# Swapping side chains in a minibinder against a Tylenchina PH domain-containing protein

Target sequence: MLANAQSLVSLINDKSYDKTIAGKLYVLQDDRWKETYAVLKANLLFFFESESQLNVPIFLLIIEDCTIELSDDNETGKQFSFLIRFKTTKRIFQIAAENFESMGNWISYLTVCSIDYMSATKQMLQDEIKRDLTVTET

Starting binder: DKRTIEIELSKVSITITVDKETKTVTIRVTRFEDGKETTETYRFEDLNFDEITEFLKKMGNISKTVIKIVLALVKLLMQ

Predicted complex (target, then binder):
């Protein structure tokens, strides 16, 4: 259900659908802090240019096999900063929240979904396998 | 007018660039295995979702769900 462009946009914008967390985050890009609007759905972390532009994300992080770590404010130059580290690719995304409470909420949600990503992925694959057992194509 | 989306996964990074003026889609896949980084880039001048799907399947470590997300994003960027 997530492969359709309209389905993806509808999922992001549907307030009746269970969102995990959404709000303003700053992302360090090209040595500058860029204000974005972030939306976490399951283990999909979408970043949008602004809250008024929720139709096309500027980038997407699939939260799996990664760690969520506090950042050193002296190193990043911004308060309430944390990072997402992808273990295999070694990519690091420096992020900052608006305040301490927001940072805590984001870290909590991201840490939980990074632990649960295998369960969610496994369930989607099991659903597809059940369908494929009734159709044998090679 | 070029639009770019980067998708980061556990073992793969996917970059989608759409040039609406030329109607060209460029997909760059960077794979990280055993400390080695390899990059494959494909330029689609005539939009063909089956070609994009087959390219992504060949890269490995990209689930059917992620492929569907990539196709959806290409459609969104082409709008």
């Amino acid at each position: 259900m997530l492969a359709n462009a309209q389905s993806l946009v509808s999922l992001i914008n549907d307030k009746s659908y269970d969102k995990t967390i959404a709000g303003k985050l700053y992302v360090l890009q090209d040595d500058r802090w860029k204000e974005t609007y972030a939306v976490l759905k399951a283990n999909l972390l979408f970043f949008f240019e602004s809250e008024s532009q929720l139709n096309v994300p500027i980038f997407l992080l699939i939260i799996e096999d990664c760690t969520i770590e506090l950042s050193d404010d002296n190193e990043t130059g911004k308060q309430f900063s944390f990072l997402i580290r992808f273990k295999t690719t070694k990519r690091i995304f420096q992020i900052a929240a608006e305040n301490f409470e927001s940072m805590g909420n984001w870290i909590s949600y991201l840490t939980v979904c990074s632990i649960d990503y295998m369960s969610a992925t496994k369930q989607m694959l099991q659903d597809e396998i059940k369908r494929d057992l009734t159709v044998t194509e090679t | 007018d070029k639009r770019t989306i980067e998708i980061e996964l556990s073992k793969v990074s996917i970059t989608i660039t759409v040039d609406k003026e030329t109607k060209t889609v460029t997909i760059r896949v960077t794979r990280f295995e055993d400390g080695k980084e390899t990059t494959e880039t494909y330029r689609f001048e005539d939009l063909n979702f089956d070609e994009i799907t087959e390219f992504l399947k060949k890269m490995g470590n990209i689930s059917k769900t992620v492929i569907k997300i990539v196709l959806a994003l290409v459609k969104l960027l082409m709008q």

The target was a PH domain-containing protein from Tylenchina, possibly just one domain of it, and the binder was a 79-residue miniprotein. The binder's first strand paired with a target strand, Glu6 and Glu8 forming backbone hydrogen bonds along the target's Leu60 to Ile62. Binder Glu8 also made a salt bridge with target Arg91. The following loop met the target's Ile62, Glu64, Asp65 and Thr88, while the binder's second helix lay against the target's Ala5, Leu8, Val9 and Leu44.

All structures and effects described here were computed, and none was confirmed by experiment.

## Round 1: S10A, F32H, K68Q and Q79N

Together, S10A, F32H, K68Q and Q79N were predicted to strengthen binding. Binder Ala10 kept serine's contact with target Glu64 but not with Asp65, and His32 rested on target Thr89 as phenylalanine had. Gln68 only grazed the target's Met1 and Ala3, where lysine had pressed against Ala3, and position 79 still had no regular partner. These contacts did not explain the gain. All four swaps were carried forward.

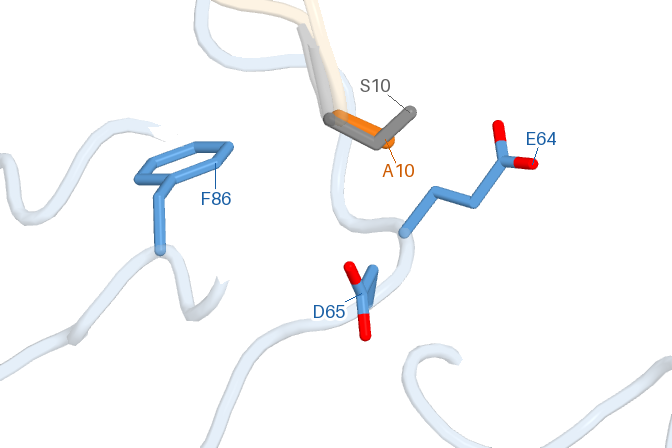
S10A is shown with the old side chain in gray, the new one in orange, and target Glu64, Asp65 and Phe86 in blue. Here and below, any dashes link polar atoms that lie close in one sampled model; the discussion ignores those that don't recur across predictions.

## Round 2: L9R and L71T

With L9R and L71T, the design was far less likely to bind, by the model. Binder Leu9 had leaned on target Ile62, and Leu71 had brushed target Ala3, but the variant could not be placed reliably. A charge beside the nonpolar Ile62 may have been costly, though the two swaps could not be separated. Both were dropped.

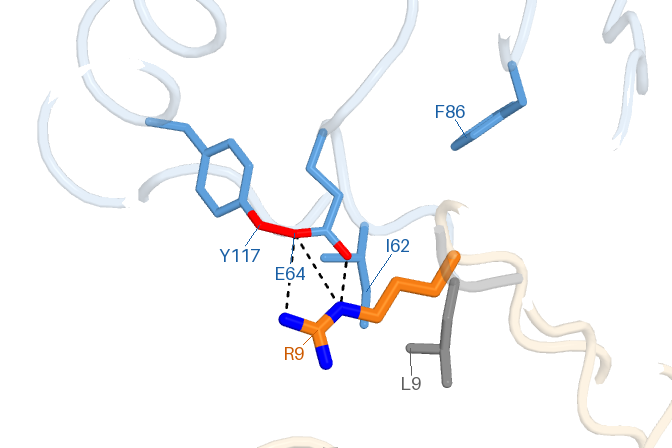
L9R is shown with target Ile62, Glu64, Phe86 and Tyr117.

## Round 3: L9N and L71Q

The pair L9N and L71Q was predicted to weaken binding. Binder Asn9 still reached target Ile62, but neighboring Ala10 lost target Glu64, and Gln71 gave up the faint contact with target Ala3. An amide probably makes a poorer partner for isoleucine than leucine does, even when the two touch. Neither swap was kept.

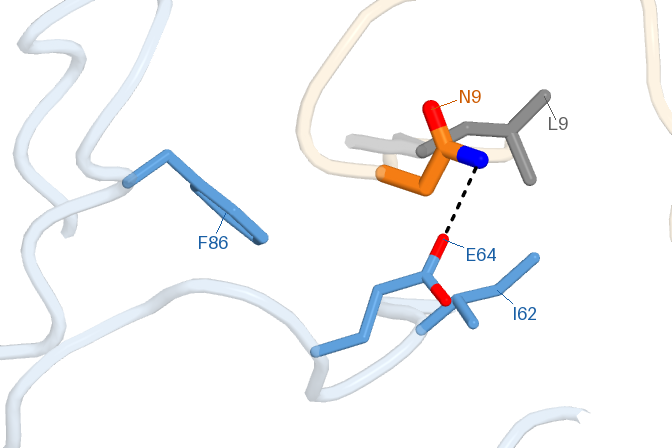
L9N appears beside target Ile62, Glu64 and Phe86.

## Round 4: E8Q and L76F

Combining E8Q with L76F diminished predicted binding. Binder Gln8 preserved glutamate's strand pairing and packing, trading the salt bridge for hydrogen bonds to the target's Thr89 and Arg91. Phe76 lay against target Asn55 and Val56, away from leucine's partners Ala5 and Val9. Either the lost charge or the relocated side chain could have been responsible, and the best design so far stood.

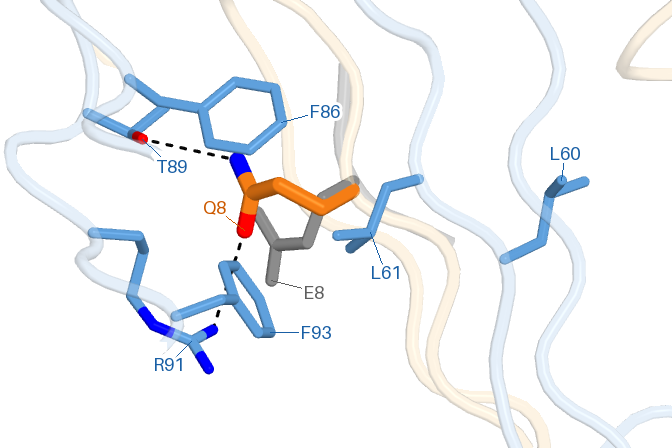
E8Q is shown among target Leu60, Leu61, Phe86, Thr89, Arg91 and Phe93.

## Round 5: L9K

On its own, L9K was predicted to weaken binding sharply. Where binder Leu9 had covered target Ile62, lysine left no dependable model of the complex, and it was discarded. This time the loss belonged to position 9 alone, suggesting that a long, charged side chain could not stand in for leucine there.

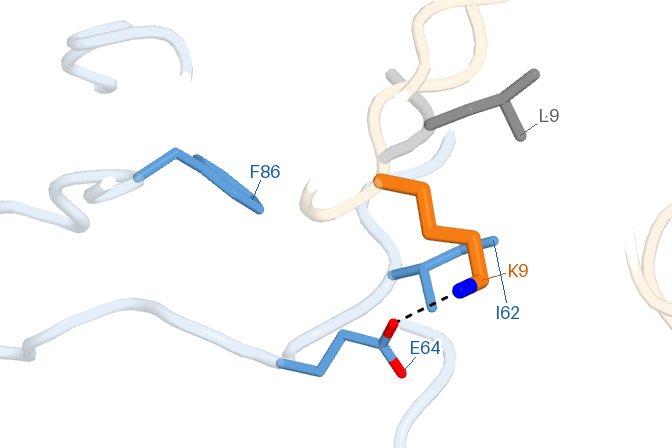
L9K is drawn with target Ile62, Glu64 and Phe86.

## Round 6: L9I

L9I made the design much less likely to bind, by the model. No trustworthy arrangement emerged to compare with leucine's contact on target Ile62, and binder Leu9 stayed.

Isoleucine is about as hydrophobic as leucine but branches closer to the backbone, so this loop position apparently depended on shape. That would also fit the milder loss in the variant with asparagine, which branches where leucine does.

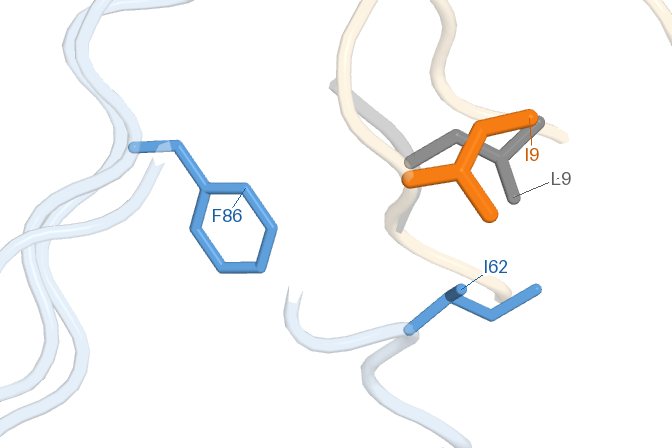
The L9I variant is laid onto the earlier design's pose, beside target Ile62 and Phe86.

## Round 7: I5L and V74I

The swaps I5L and V74I were predicted to boost binding. In the binder's first strand, Ile5 had met only target Pro57, whereas Leu5 extended across Pro57, Ile58 and Phe59. Binder position 74 had no lasting target contact before or after. Broader nonpolar packing by Leu5 was the likelier cause, although an effect of Ile74 within the binder could not be excluded. Both joined the best design so far.

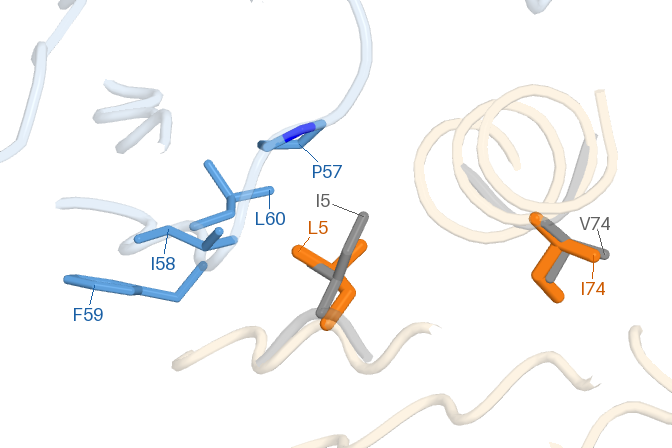
I5L and V74I are shown with the old binder laid onto the new pose, along with target Pro57, Ile58, Phe59 and Leu60.

## Round 8: L5F, I7D, T65V and A72Q

Predicted binding fell steeply with L5F, I7D, T65V and A72Q, and none was retained. Beforehand, binder Leu5 and Ile7 had covered the target from Pro57 to Ile62, Thr65 had skimmed target Leu125, and Ala72 had sat against target Asn4 and Leu8. The variant had no reliable placement. Putting aspartate's charge against target Leu60 and Ile62 was one plausible cause, but no swap was isolated.

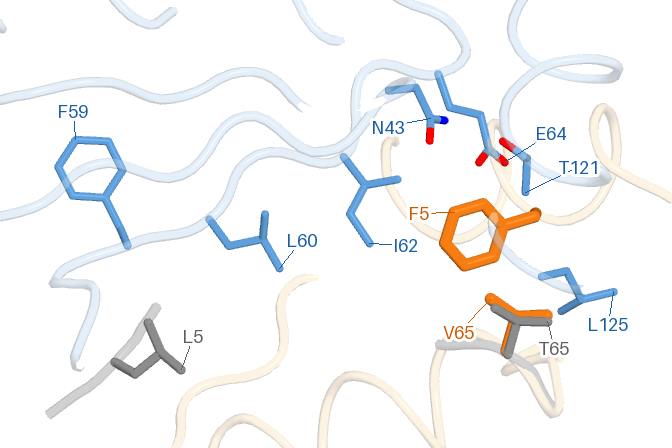
L5F and T65V are laid onto the earlier design's pose, with target residues including Phe59, Leu60, Ile62 and Leu125.

## Round 9: K75Q

With K75Q alone, the design became more likely to bind, by the model. Both lysine and glutamine at this position in the binder's second helix lay against target Ala5, so packing did not account for the difference. A neutral amide able to form hydrogen bonds may have suited this end of the target helix better than a positive charge. Gln75 was carried forward.

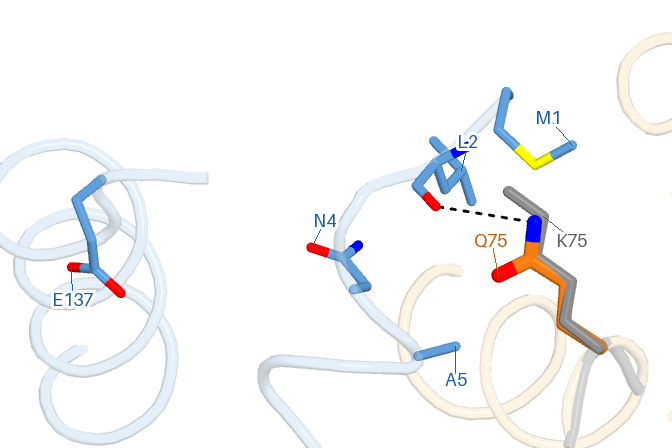
K75Q is shown with target Met1, Leu2, Asn4, Ala5 and Glu137.

## Round 10: V12A and L77M

V12A and L77M together were predicted to strengthen binding, and both were adopted. Binder Ala12, like valine, only grazed target Thr89. Met77 touched target Val56 more lightly than leucine had, while binder Arg3 newly settled against that same valine. A small rearrangement around Val56 may have helped, but neither swap could be credited alone.

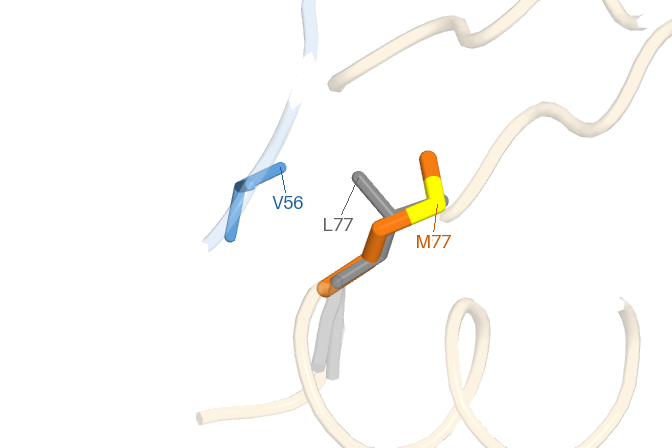
L77M is drawn next to target Val56.

## Round 11: E8Q and R31Y

Pairing E8Q with R31Y left predicted binding essentially unchanged. Binder Gln8 kept the strand pairing, the packing and a hydrogen bond to target Thr89, while a hydrogen bond replaced the salt bridge to target Arg91. Neither residue at binder position 31 engaged the target consistently.

The charge at position 8 therefore seemed dispensable, which pointed toward L76F as the likelier problem in round 4. The best design so far kept Glu8 and Arg31.

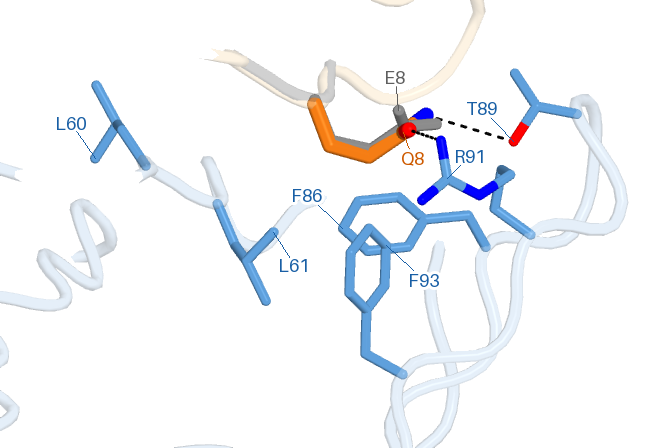
E8Q appears with target Leu60, Leu61, Phe86, Thr89, Arg91 and Phe93.

## Round 12: L5F and L9Q

A variant carrying L5F and L9Q was far less likely to bind, by the model, and was set aside. Binder Phe5 added target Leu60 to leucine's partners, Gln9 still met target Ile62, and Ala10 gained target Asp65. Wider contact thus did not mean a better design. Losing Leu9 was a reasonable suspect given earlier rounds, though the larger ring might also have fitted poorly.

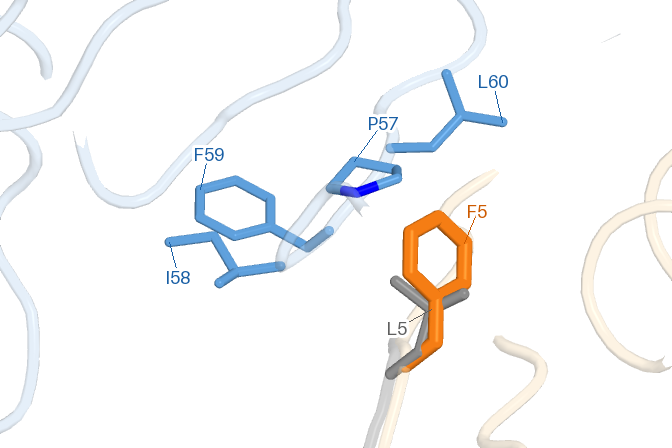
L5F is shown against target Pro57, Ile58, Phe59 and Leu60.

## Round 13: I7L and T65A

I7L with T65A was predicted to diminish binding. Binder Leu7 held on to target Leu60 but lost Ile62, and Ala65 gave up threonine's contacts with target Met118 and Lys122. Nearby, binder Ile69 lost target Leu125. Thinner coverage of the target strand, that target helix or both probably explained the decline, and Ile7 and Thr65 remained.

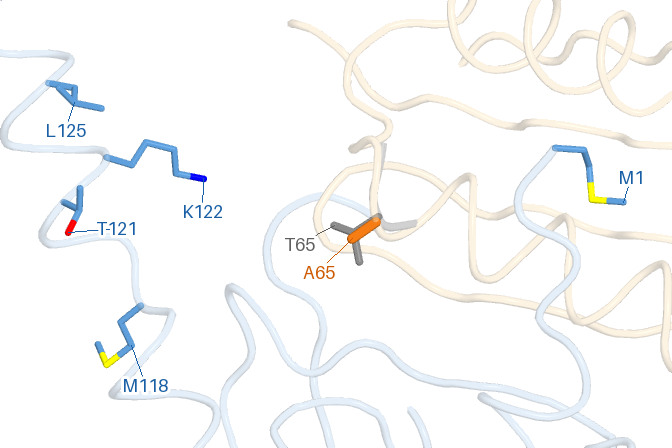
T65A is drawn with target Met1, Met118, Thr121, Lys122 and Leu125.

## Round 14: A72H and L76Y

Introducing A72H and L76Y greatly weakened predicted binding. Binder His72 met target Ala5 and Leu8 instead of Asn4 and Leu8. Tyr76, like the earlier phenylalanine, left target Ala5 and Val9 for Asn55 and Val56, and it hydrogen-bonded to Asn55.

Binder Met77 gained packing against target Val56, but Ile7, Thr65 and Ile69 lost the target's Ile62, Met118 and Leu44, respectively. The bulkier side chains may have pushed the helix out of position. Both swaps were rejected.

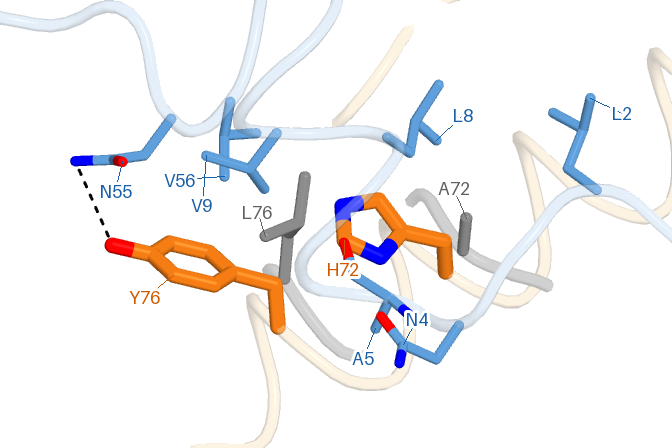
A72H and L76Y are shown with target residues including Asn4, Ala5, Leu8, Val9, Asn55 and Val56.

## Round 15: T26V

After T26V, the design was about as likely to bind as before, by the model. Neither threonine nor the similarly sized valine made regular contact with the target from this spot in the binder's third strand, which probably explained the indifference. The swap was not kept.

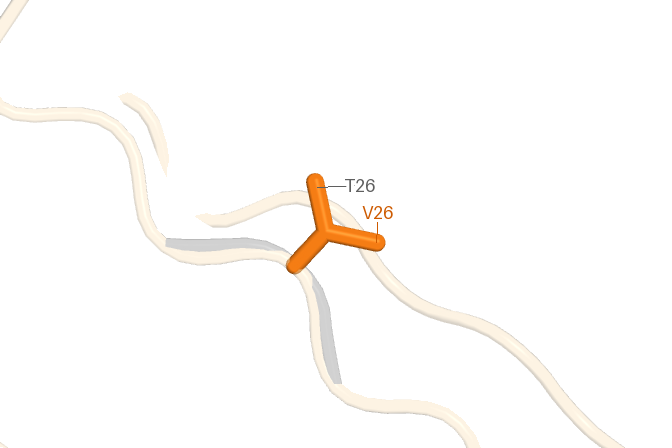
T26V is shown with no target residue close enough to be drawn.

## Round 16: T4V, E6W, V66Y and I69S

The combination of T4V, E6W, V66Y and I69S was predicted to diminish binding severely and was not adopted. Binder Val4 brushed target Pro57 as well as Ile58. Trp6 kept the backbone bond to target Leu60, added one to Ile58, and lay against Phe59, Arg91 and Phe93. Tyr66 kept valine's contact with target Ile62, reached Leu44, and hydrogen-bonded to Asn43 and Glu64.

However, binder Ser69 lost isoleucine's hold on target Leu44 and Leu125 and merely skimmed Leu8, while Thr65 lost target Met118. That missing nonpolar packing may have outweighed the additions, though any of the four swaps could have contributed.

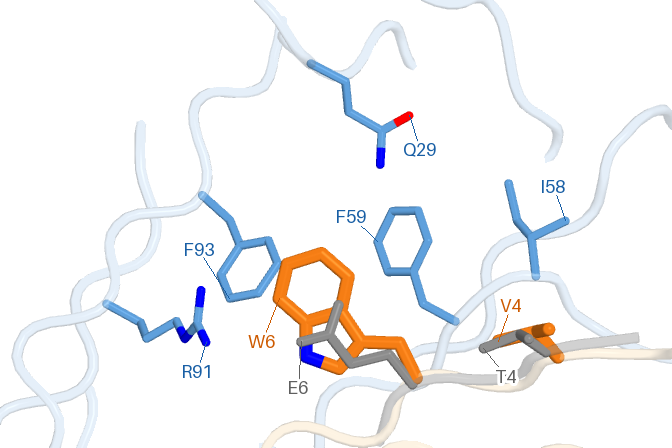
E6W and T4V are shown with target Gln29, Ile58, Phe59, Arg91 and Phe93.

## The final design and what the target wants

The overall best was the design from round 10, carrying I5L, S10A, V12A, F32H, K68Q, V74I, K75Q, L77M and Q79N. By the model, it was far more likely to bind than the starting binder. Its interface was confidently predicted and included a hydrogen bond from binder Gln75 to the backbone of target Ala5.

Final binder: DKRTLEIELAKASITITVDKETKTVTIRVTRHEDGKETTETYRFEDLNFDEITEFLKKMGNISKTVIQIVLALIQLMMN

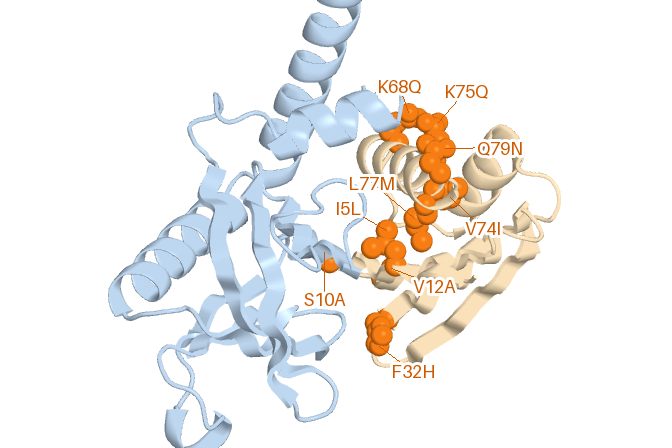
The whole final complex is shown with the target in pale blue, the binder in pale orange, and side chains that differ from the start as orange spheres.

The predictions favor a binder strand that pairs with target Leu60 and Ile62 through the backbone of positions 6 and 8. Around that pairing, they favor leucine at 5 over target Pro57 to Phe59, isoleucine at 7 and, most clearly, leucine at 9 against target Ile62. Position 8 appears to accept glutamate or glutamine beside target Arg91.

On the binder's second helix, the favored pattern is Thr65 against target Met118 and Lys122, hydrophobic Ile69 against target Leu44 and Leu125, a small Ala72, a neutral Gln75, and Leu76 on target Ala5 and Val9.

The predictions argue against replacing binder Leu9, even with isoleucine. Less certainly, because these swaps came in groups, they also disfavor phenylalanine at 5, aspartate or leucine at 7, smaller residues at 65 and 69, bulk at 72 and aromatic rings at 76.